The binder covers a patch of acyl-CoA thioesterase made up mainly of an exposed β-strand and a neighbouring helix and loop. It is a 70-residue minibinder whose third strand pairs with that target strand through backbone hydrogen bonds.

Target sequence: MTPRQLELPRTRIPDLPLVDFTVQVEVQAMHINEAHHLAFTAIPVMLDQVRKAWFARHGMDEQHLDGAGVIVADLQAQYQSEAHLGETLRVDMMVADVGQRSCQLLYRVAESASGRMVARARTALVFFDYRNKQAVPVPACVLGLLGSTPE

Starting binder sequence: SDYEYEVFPVEPPENGDYLYFLVEMRKSPDDKNPTYTVLAFPKNPPPESLESIKKYEKEFKGIDFEGYFS

Structure prediction before any mutation:
């Protein structure tokens, strides 16, 4: 054991065997740091918006799912190349590892015109009942979305 | 190990859902460019994740966060 060396999870984020949702996102000034590079905050922020857009596409609000809401339990983003102001990124998302009270979202972020891989990411979601302050089984309205979305 | 390795914090957006980000930089001698991995930690984690978060916080205490923010 190396108690002073922080070894963060290096789990390789897999390629997506299928795509449940795709959206295009433009790289804007808020995503770029003062050195004109993609900020480390950019992908996490984009992915939060993509997830919300996925629920909204189906008329759903992630915080009002039959009395429950989504909580992000963790997020991991692996940056593979830069992105620049004004580029359009294609964000592909897949729902994976559906558990009793949780699931994973896998993402692939690529520059839309060239296909250049920008990042891969994973977000763990837990479904939470705010009244009882505890994790709950995946709501039925969400289960229909997670297992049978053809588009 | 011949890897270049560094872990440093990055402040998340003020109005976002995250308490802090940790960035891991790793570069092997055979790679032209480093690989960056960002771990994001939520402000309001679910109870099931609290033990994992406490483990990360314990491991973070040896890191000089002031050096990364200056």
């Amino acid at each position: 054991m190396t108690p002073r060396q922080l070894e963060l999870p290096r789990t390789r984020i897999p390629d997506l065997p299928l795509v449940d949702f795709t959206v295009q996102v433009e790289v804007q000034a808020m995503h770029i740091n003062e050195a004109h590079h993609l900020a480390f905050t950019a992908i996490p922020v984009m992915l939060d918006q993509v997830r919300k857009a996925w629920f909204a596409r189906h008329g759903m609000d992630e915080q009002h799912l039959d009395g429950a809401g989504v909580i992000v339990a963790d997020l991991q983003a692996q940056y593979q190349s830069e992105a620049h102001l004004g580029e359009t990124l294609r964000v592909d998302m897949m729902v994976a590892d559906v558990g009793q009270r949780s699931c994973q979202l896998l993402y692939r972020v690529a520059e839309s015109a060239s296909g250049r891989m920008v990042a891969r990411a994973r977000t763990a979601l837990v479904f939470f009942d705010y009244r009882n302050k505890q994790a709950v089984p995946v709501p039925a309205c969400v289960l229909g979305l997670l297992g049978s979305t053809p588009e | 190990s011949d890897y270049e390795y560094e872990v440093f914090p990055v402040e998340p957006p003020e109005n976002g859902d995250y308490l802090y980000f940790l960035v891991e930089m790793r570069k092997s001698p055979d790679d032209k460019n480093p690989t960056y991995t960002v771990l994001a930690f939520p402000k309001n984690p679910p109870p099931e994740s609290l033990e994992s978060i406490k483990k990360y916080e314990k491991e973070f205490k040896g890191i000089d966060f002031e050096g990364y923010f200056s």

All structures and changes in binding described here come from computation, and none has been measured. Each mutant is made from and compared with the reference, the best design so far, which at first is the starting binder. Residues belong to the binder unless marked as the target's.

Q: What does Ser52→Ile, in the binder's first helix, do?

A: It is predicted to boost binding greatly, and this mutant becomes the reference. Ser52 has no lasting contact with the target, whereas the larger, nonpolar isoleucine rests against target Asp74. The binder also shifts: Tyr20 meets target Pro44, Leu22 replaces Phe8 against target Phe40, Phe21 leaves target Thr41, and Tyr18 moves its hydrogen bond from target Asp48 to the backbone of target Val72. The gain may owe as much to this reseating as to the new contact.

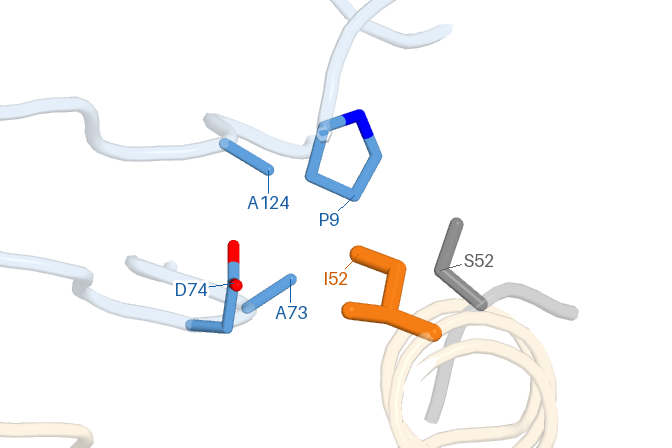
Ser52→Ile with the old binder overlaid on the new pose, showing the old side chain in gray, the new in orange, and target Pro9, Ala73, Asp74 and Ala124 in blue. The close-ups each come from a single predicted structure, whose polar contacts are dashed; the text follows the consensus of the predictions, so the two can differ.

Q: How does a mutant with Leu22→Phe, Phe41→Trp and Glu48→Trp fare?

A: It ranks far lower than the reference. The original residues, in the second strand, third strand and first helix, touch target Phe40, Asp74 and Val126 respectively. The mutant cannot be placed reliably on the target, so its contacts are unknown. All three side chains grow, which suggests crowding, though none can be singled out.

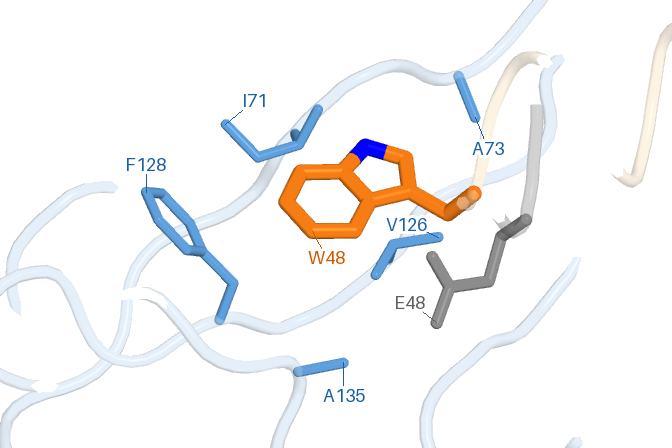
Glu48→Trp with target Ile71, Ala73, Val126, Phe128 and Ala135.

Q: What follows from Tyr18→Trp, Leu22→Trp and Phe41→Leu, all in the binder's strands?

A: Together they are predicted to diminish binding sharply, and no dependable complex emerges. Tryptophan lacks the hydroxyl with which Tyr18 can bond to the backbone of target Val72, and it is much bulkier than Leu22 beside target Phe40. Leucine removes the ring lying against target Asp74. Any of these could spoil the fit.

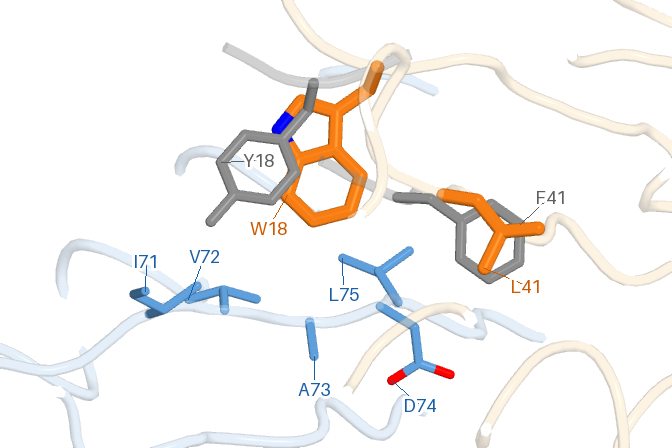
Tyr18→Trp and Phe41→Leu with target residues Ile71 to Leu75.

Q: What is the effect of Thr37→Pro, Ala40→Pro and Glu48→Asp?

A: The mutant scores far below the reference, and its position on the target is uncertain. In the reference, Thr37 touches target Gln78, Ala40 pairs its backbone with target Leu75, and Glu48 reaches target Val126. Proline has no amide hydrogen and restricts the backbone, so two of them plausibly distort the pairing strand. The shorter Asp48 may also contribute.

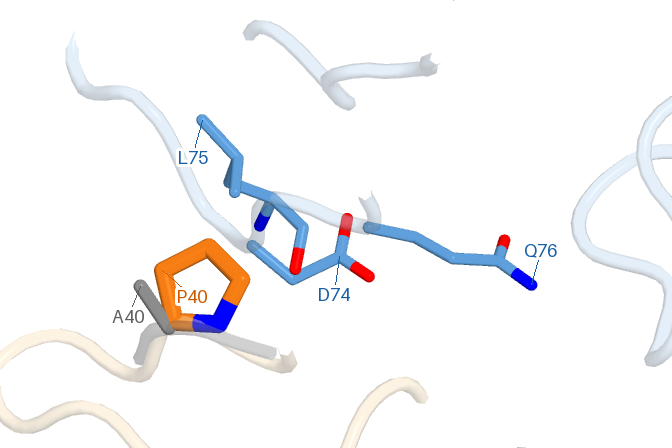
Ala40→Pro, overlaid on the reference pose, with target Asp74, Leu75 and Gln76.

Q: Where do Thr37→Leu, Ala40→Arg and Tyr56→Leu leave the design?

A: It ranks much lower, with no trustworthy bound arrangement. Arginine puts a long, charged chain where alanine meets nonpolar target Leu75. Leu56 cannot make the hydrogen bonds that Tyr56 extends from the first helix to target Asp74, Gln76 and Arg122, and Leu37 removes a polar group beside target Gln78. Each is a possible cost.

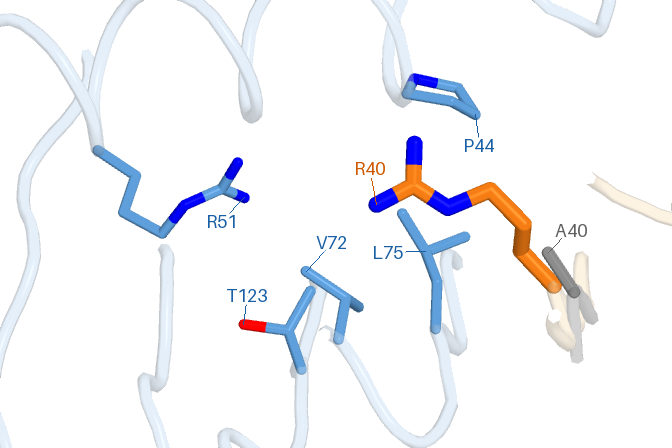
Ala40→Arg, overlaid on the reference pose, with target Pro44, Arg51, Val72 and Leu75.

Q: What about Thr37→Leu alone?

A: It is predicted to be harmful. Leucine touches target Gln78 just as threonine does, and Thr35 gains a contact there too, so the contacts do not explain the drop. One possibility is that threonine, being β-branched, better supports the shape of the third strand.

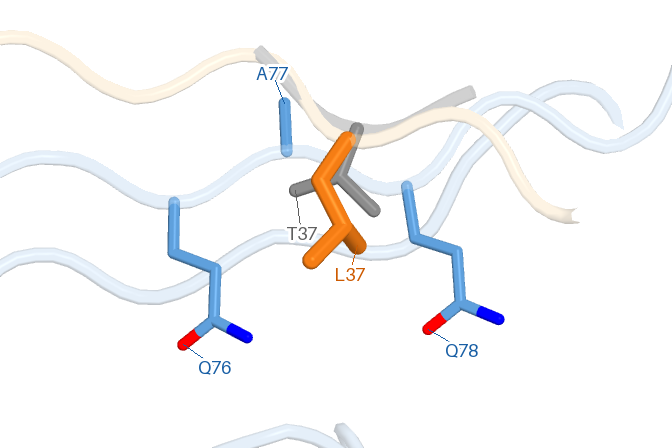
Thr37→Leu with target Gln76, Ala77 and Gln78.

Q: How do Arg26→Ala, Ala40→Arg and Ser49→Ala affect the design?

A: They are predicted to be very harmful, leaving the binder without a well-defined placement. Arg26, in the second strand, has no stable target partner. Ser49, in the first helix, hydrogen-bonds to the backbone of target Ala73, which an alanine side chain cannot do. Arginine again brings charge beside target Leu75, making it a suspect, although its effect is not isolated.

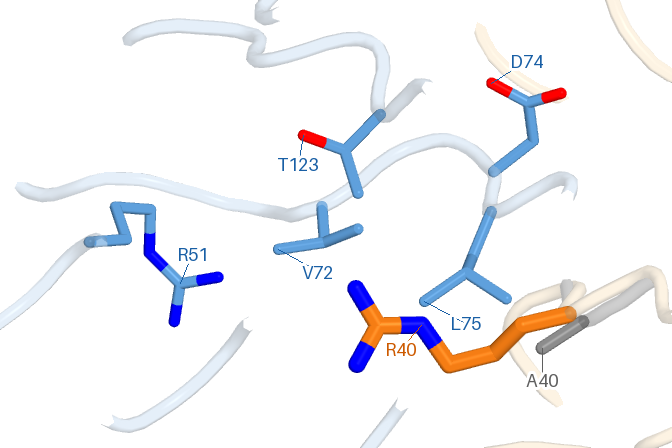
Ala40→Arg, overlaid on the reference pose, with target Arg51, Val72, Asp74 and Leu75.

Q: What happens with Val38→Ile, in the middle of the third strand?

A: This mutant scores below the reference. Both side chains lie against the rings of target Phe40 and Tyr79, and the backbone hydrogen bond to target Ala77 persists. The extra carbon finds no new partner, and the contacts give no clear reason for the decline.

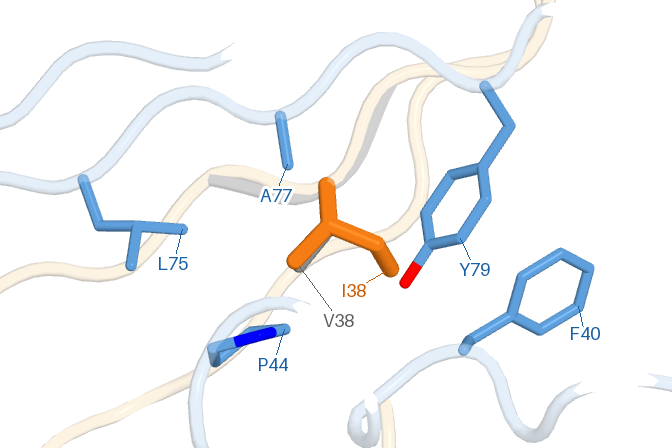
Val38→Ile with target Phe40, Pro44, Leu75, Ala77 and Tyr79.

Q: How does the combination of Tyr18→Ile, Leu22→Glu and Phe41→Leu compare?

A: It ranks far lower, and how it would sit on the target is unresolved. Ile18 gives up the side-chain hydrogen bond to target Val72, Glu22 brings a charge to the nonpolar contact with target Phe40, and Leu41 offers target Asp74 less surface than phenylalanine. Their shares in the loss cannot be separated.

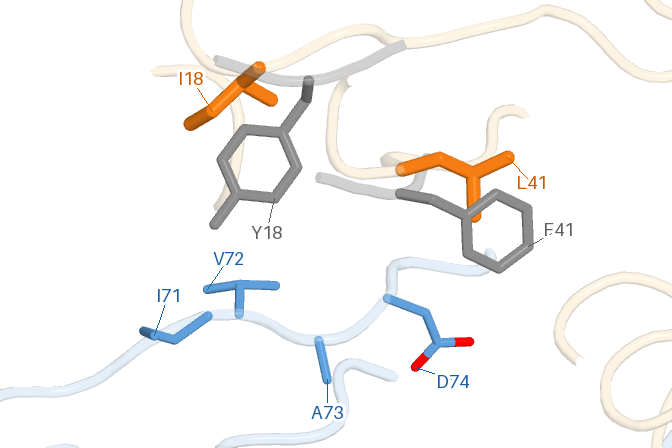
Phe41→Leu and Tyr18→Ile, overlaid on the reference pose, with target residues Ile71 to Asp74.

Q: What does Tyr56→Val do by itself?

A: It is predicted to diminish binding. Valine keeps the contact with target Pro9 but loses the hydrogen bonds to target Asp74, Gln76 and Arg122. Elsewhere, Tyr36 and Ser49 lose their bonds to the target backbone, while gains include a bond from Thr37 to target Gln78. This polar patch seems to prefer tyrosine's reach and hydroxyl to a purely nonpolar side chain.

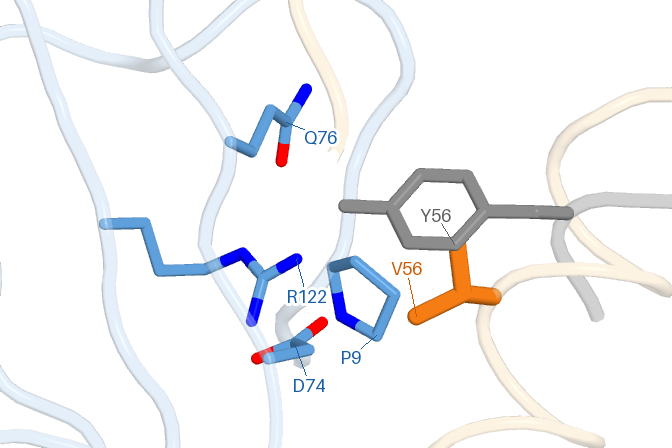
Tyr56→Val with target Pro9, Asp74, Gln76 and Arg122.

Q: What comes of Ala40→Arg, Tyr56→Leu and Lys61→Gly?

A: The mutant scores far below the reference and yields no reliable complex. Lys61 lies in a loop with no persistent target contact, though glycine could loosen that loop. Likelier causes are the charge introduced beside target Leu75 and the removal of Tyr56's hydrogen bonds.

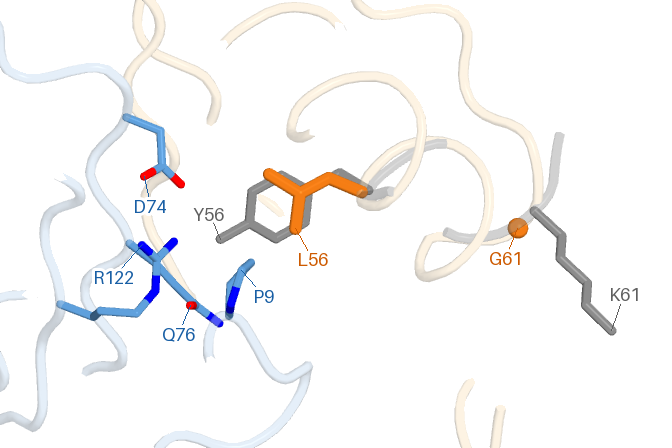
Tyr56→Leu and Lys61→Gly, overlaid on the reference pose, with target Pro9, Asp74, Gln76 and Arg122.

Q: How do Ala40→Leu, Ile52→Asn and Glu59→Tyr fare together?

A: They are predicted to diminish binding greatly, and the mutant's bound position cannot be established. Leucine enlarges the side chain at target Leu75, asparagine replaces the helpful isoleucine at target Asp74, and tyrosine displaces the glutamate that hydrogen-bonds to target Thr11. Losing Ile52 is a plausible cause, but this mutant cannot apportion blame.

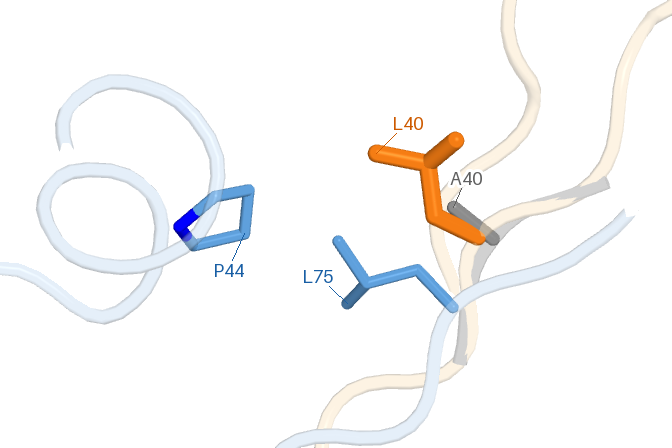
Ala40→Leu with target Pro44 and Leu75.

Q: What is the result of Thr37→Leu, Ala40→Leu and Lys55→Glu?

A: The mutant ranks higher, and all three substitutions pass into the new reference. Leu37 touches target Gln76 as well as Gln78. Leu40 keeps the backbone pairing with target Leu75 and extends to target Pro44. In the first helix, Lys55 rests on target Pro9, whereas Glu55 forms a salt bridge with target Arg10, which Ile52 and Tyr56 now touch too.

Added nonpolar contact and complementary charge may outweigh the hydrogen bonds lost from Tyr18 to target Val72 and from Tyr56 to target Arg122. No single substitution earns the credit, and Leu37 alone scores below the previous reference.

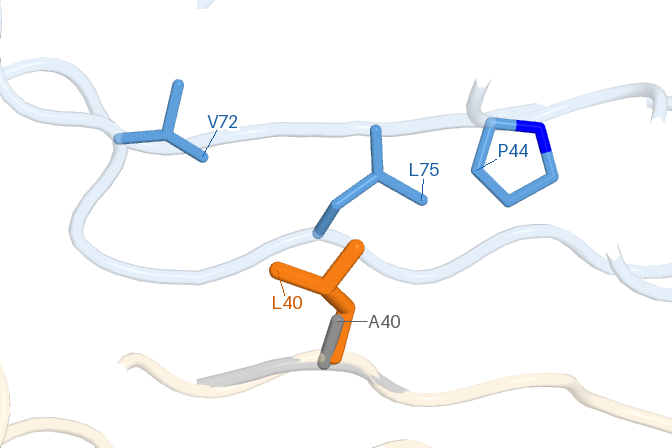
Ala40→Leu with target Pro44, Val72 and Leu75.

Q: What does Val38→Ile do in this reference?

A: It is predicted to be harmless, scoring about the same, and is not kept. Like valine, isoleucine contacts target Phe40 and Tyr79 and pairs with target Ala77. Its earlier penalty apparently depends on the surrounding design.

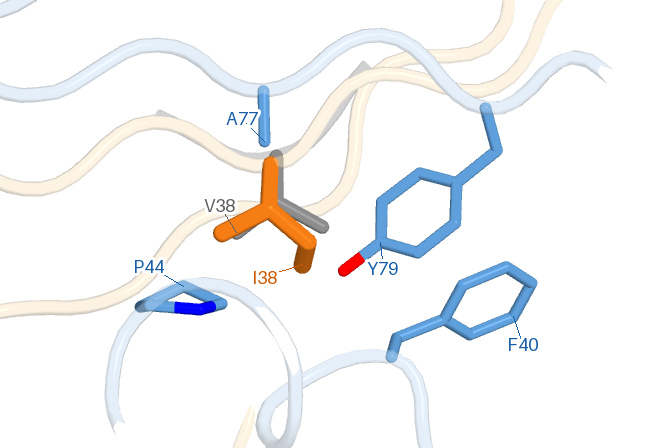
Val38→Ile with target Phe40, Pro44, Ala77 and Tyr79.

Q: And what if Val38→Ile comes with Glu14→Asp and Glu66→Ser?

A: The set is predicted to be helpful, and this mutant becomes the reference. Ile38 retains valine's contacts and now also reaches target Pro44. Positions 14, in a loop, and 66, in the second helix, make no regular target contact before or after. Since Ile38 alone is neutral, one or both may help indirectly, but the contacts do not show how.

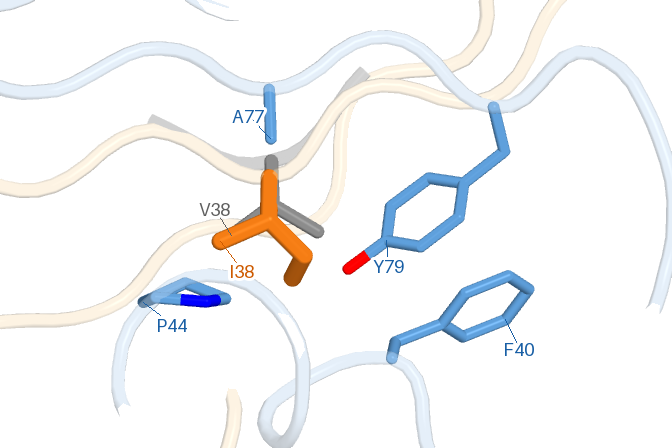
Val38→Ile among target Phe40, Pro44, Ala77 and Tyr79.

Q: How does a mutant with Leu40→Tyr, Glu48→Gln and Ser49→Asn rank?

A: It ranks far lower, with no convincing placement on the target. Tyrosine may be too large or polar for leucine's space by target Pro44 and Leu75. Asparagine may not reproduce serine's bond to the backbone of target Ala73, and glutamine removes a charge beside target Val126. Which matters most is unknown.

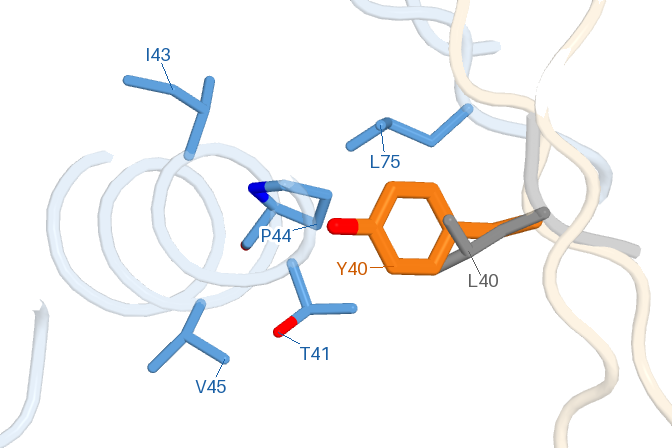
Leu40→Tyr, overlaid on the reference pose, with target Thr41, Ile43, Pro44, Val45 and Leu75.

The best design overall carries Glu14→Asp, Thr37→Leu, Val38→Ile, Ala40→Leu, Ser52→Ile, Lys55→Glu and Glu66→Ser. It scores far above the starting binder, and its interface is predicted with confidence.

Final binder sequence: SDYEYEVFPVEPPDNGDYLYFLVEMRKSPDDKNPTYLILLFPKNPPPESLEIIKEYEKEFKGIDFSGYFS

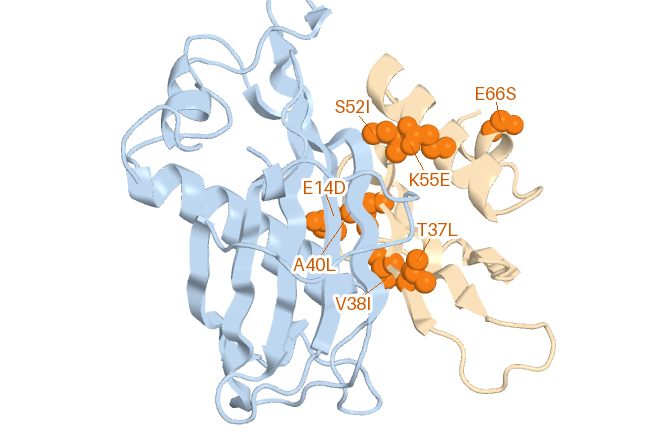
The whole final complex, with the target in pale blue, the binder in pale orange and the side chains that differ from the start as orange spheres.

Against this target, the predictions favor a binder strand whose positions 36, 38 and 40 pair with the backbone of target Tyr79, Ala77 and Leu75. Medium-sized nonpolar side chains, Ile38 and Leu40, suit the surface around target Phe40, Pro44 and Leu75, although each improves the design only as part of a combination. Tyr20 and Leu22 help cover that surface, while Tyr18 and Phe41 lie along the target strand.

In the binder's first helix, the clearest preference is for nonpolar Ile52 against target Asp74 and for Tyr56 bonding to target Asp74 and Gln76. The favored design also has a small hydrogen-bond donor at 49 for target Ala73, and glutamates at 55 and 59 for target Arg10 and Thr11.

The predictions argue against trading Tyr56 for an aliphatic residue. On the weaker evidence of combined substitutions, they also disfavor proline at 37 and 40, arginine or tyrosine at 40, charge or large rings at 22, and replacing several established contacts with bulkier side chains at once.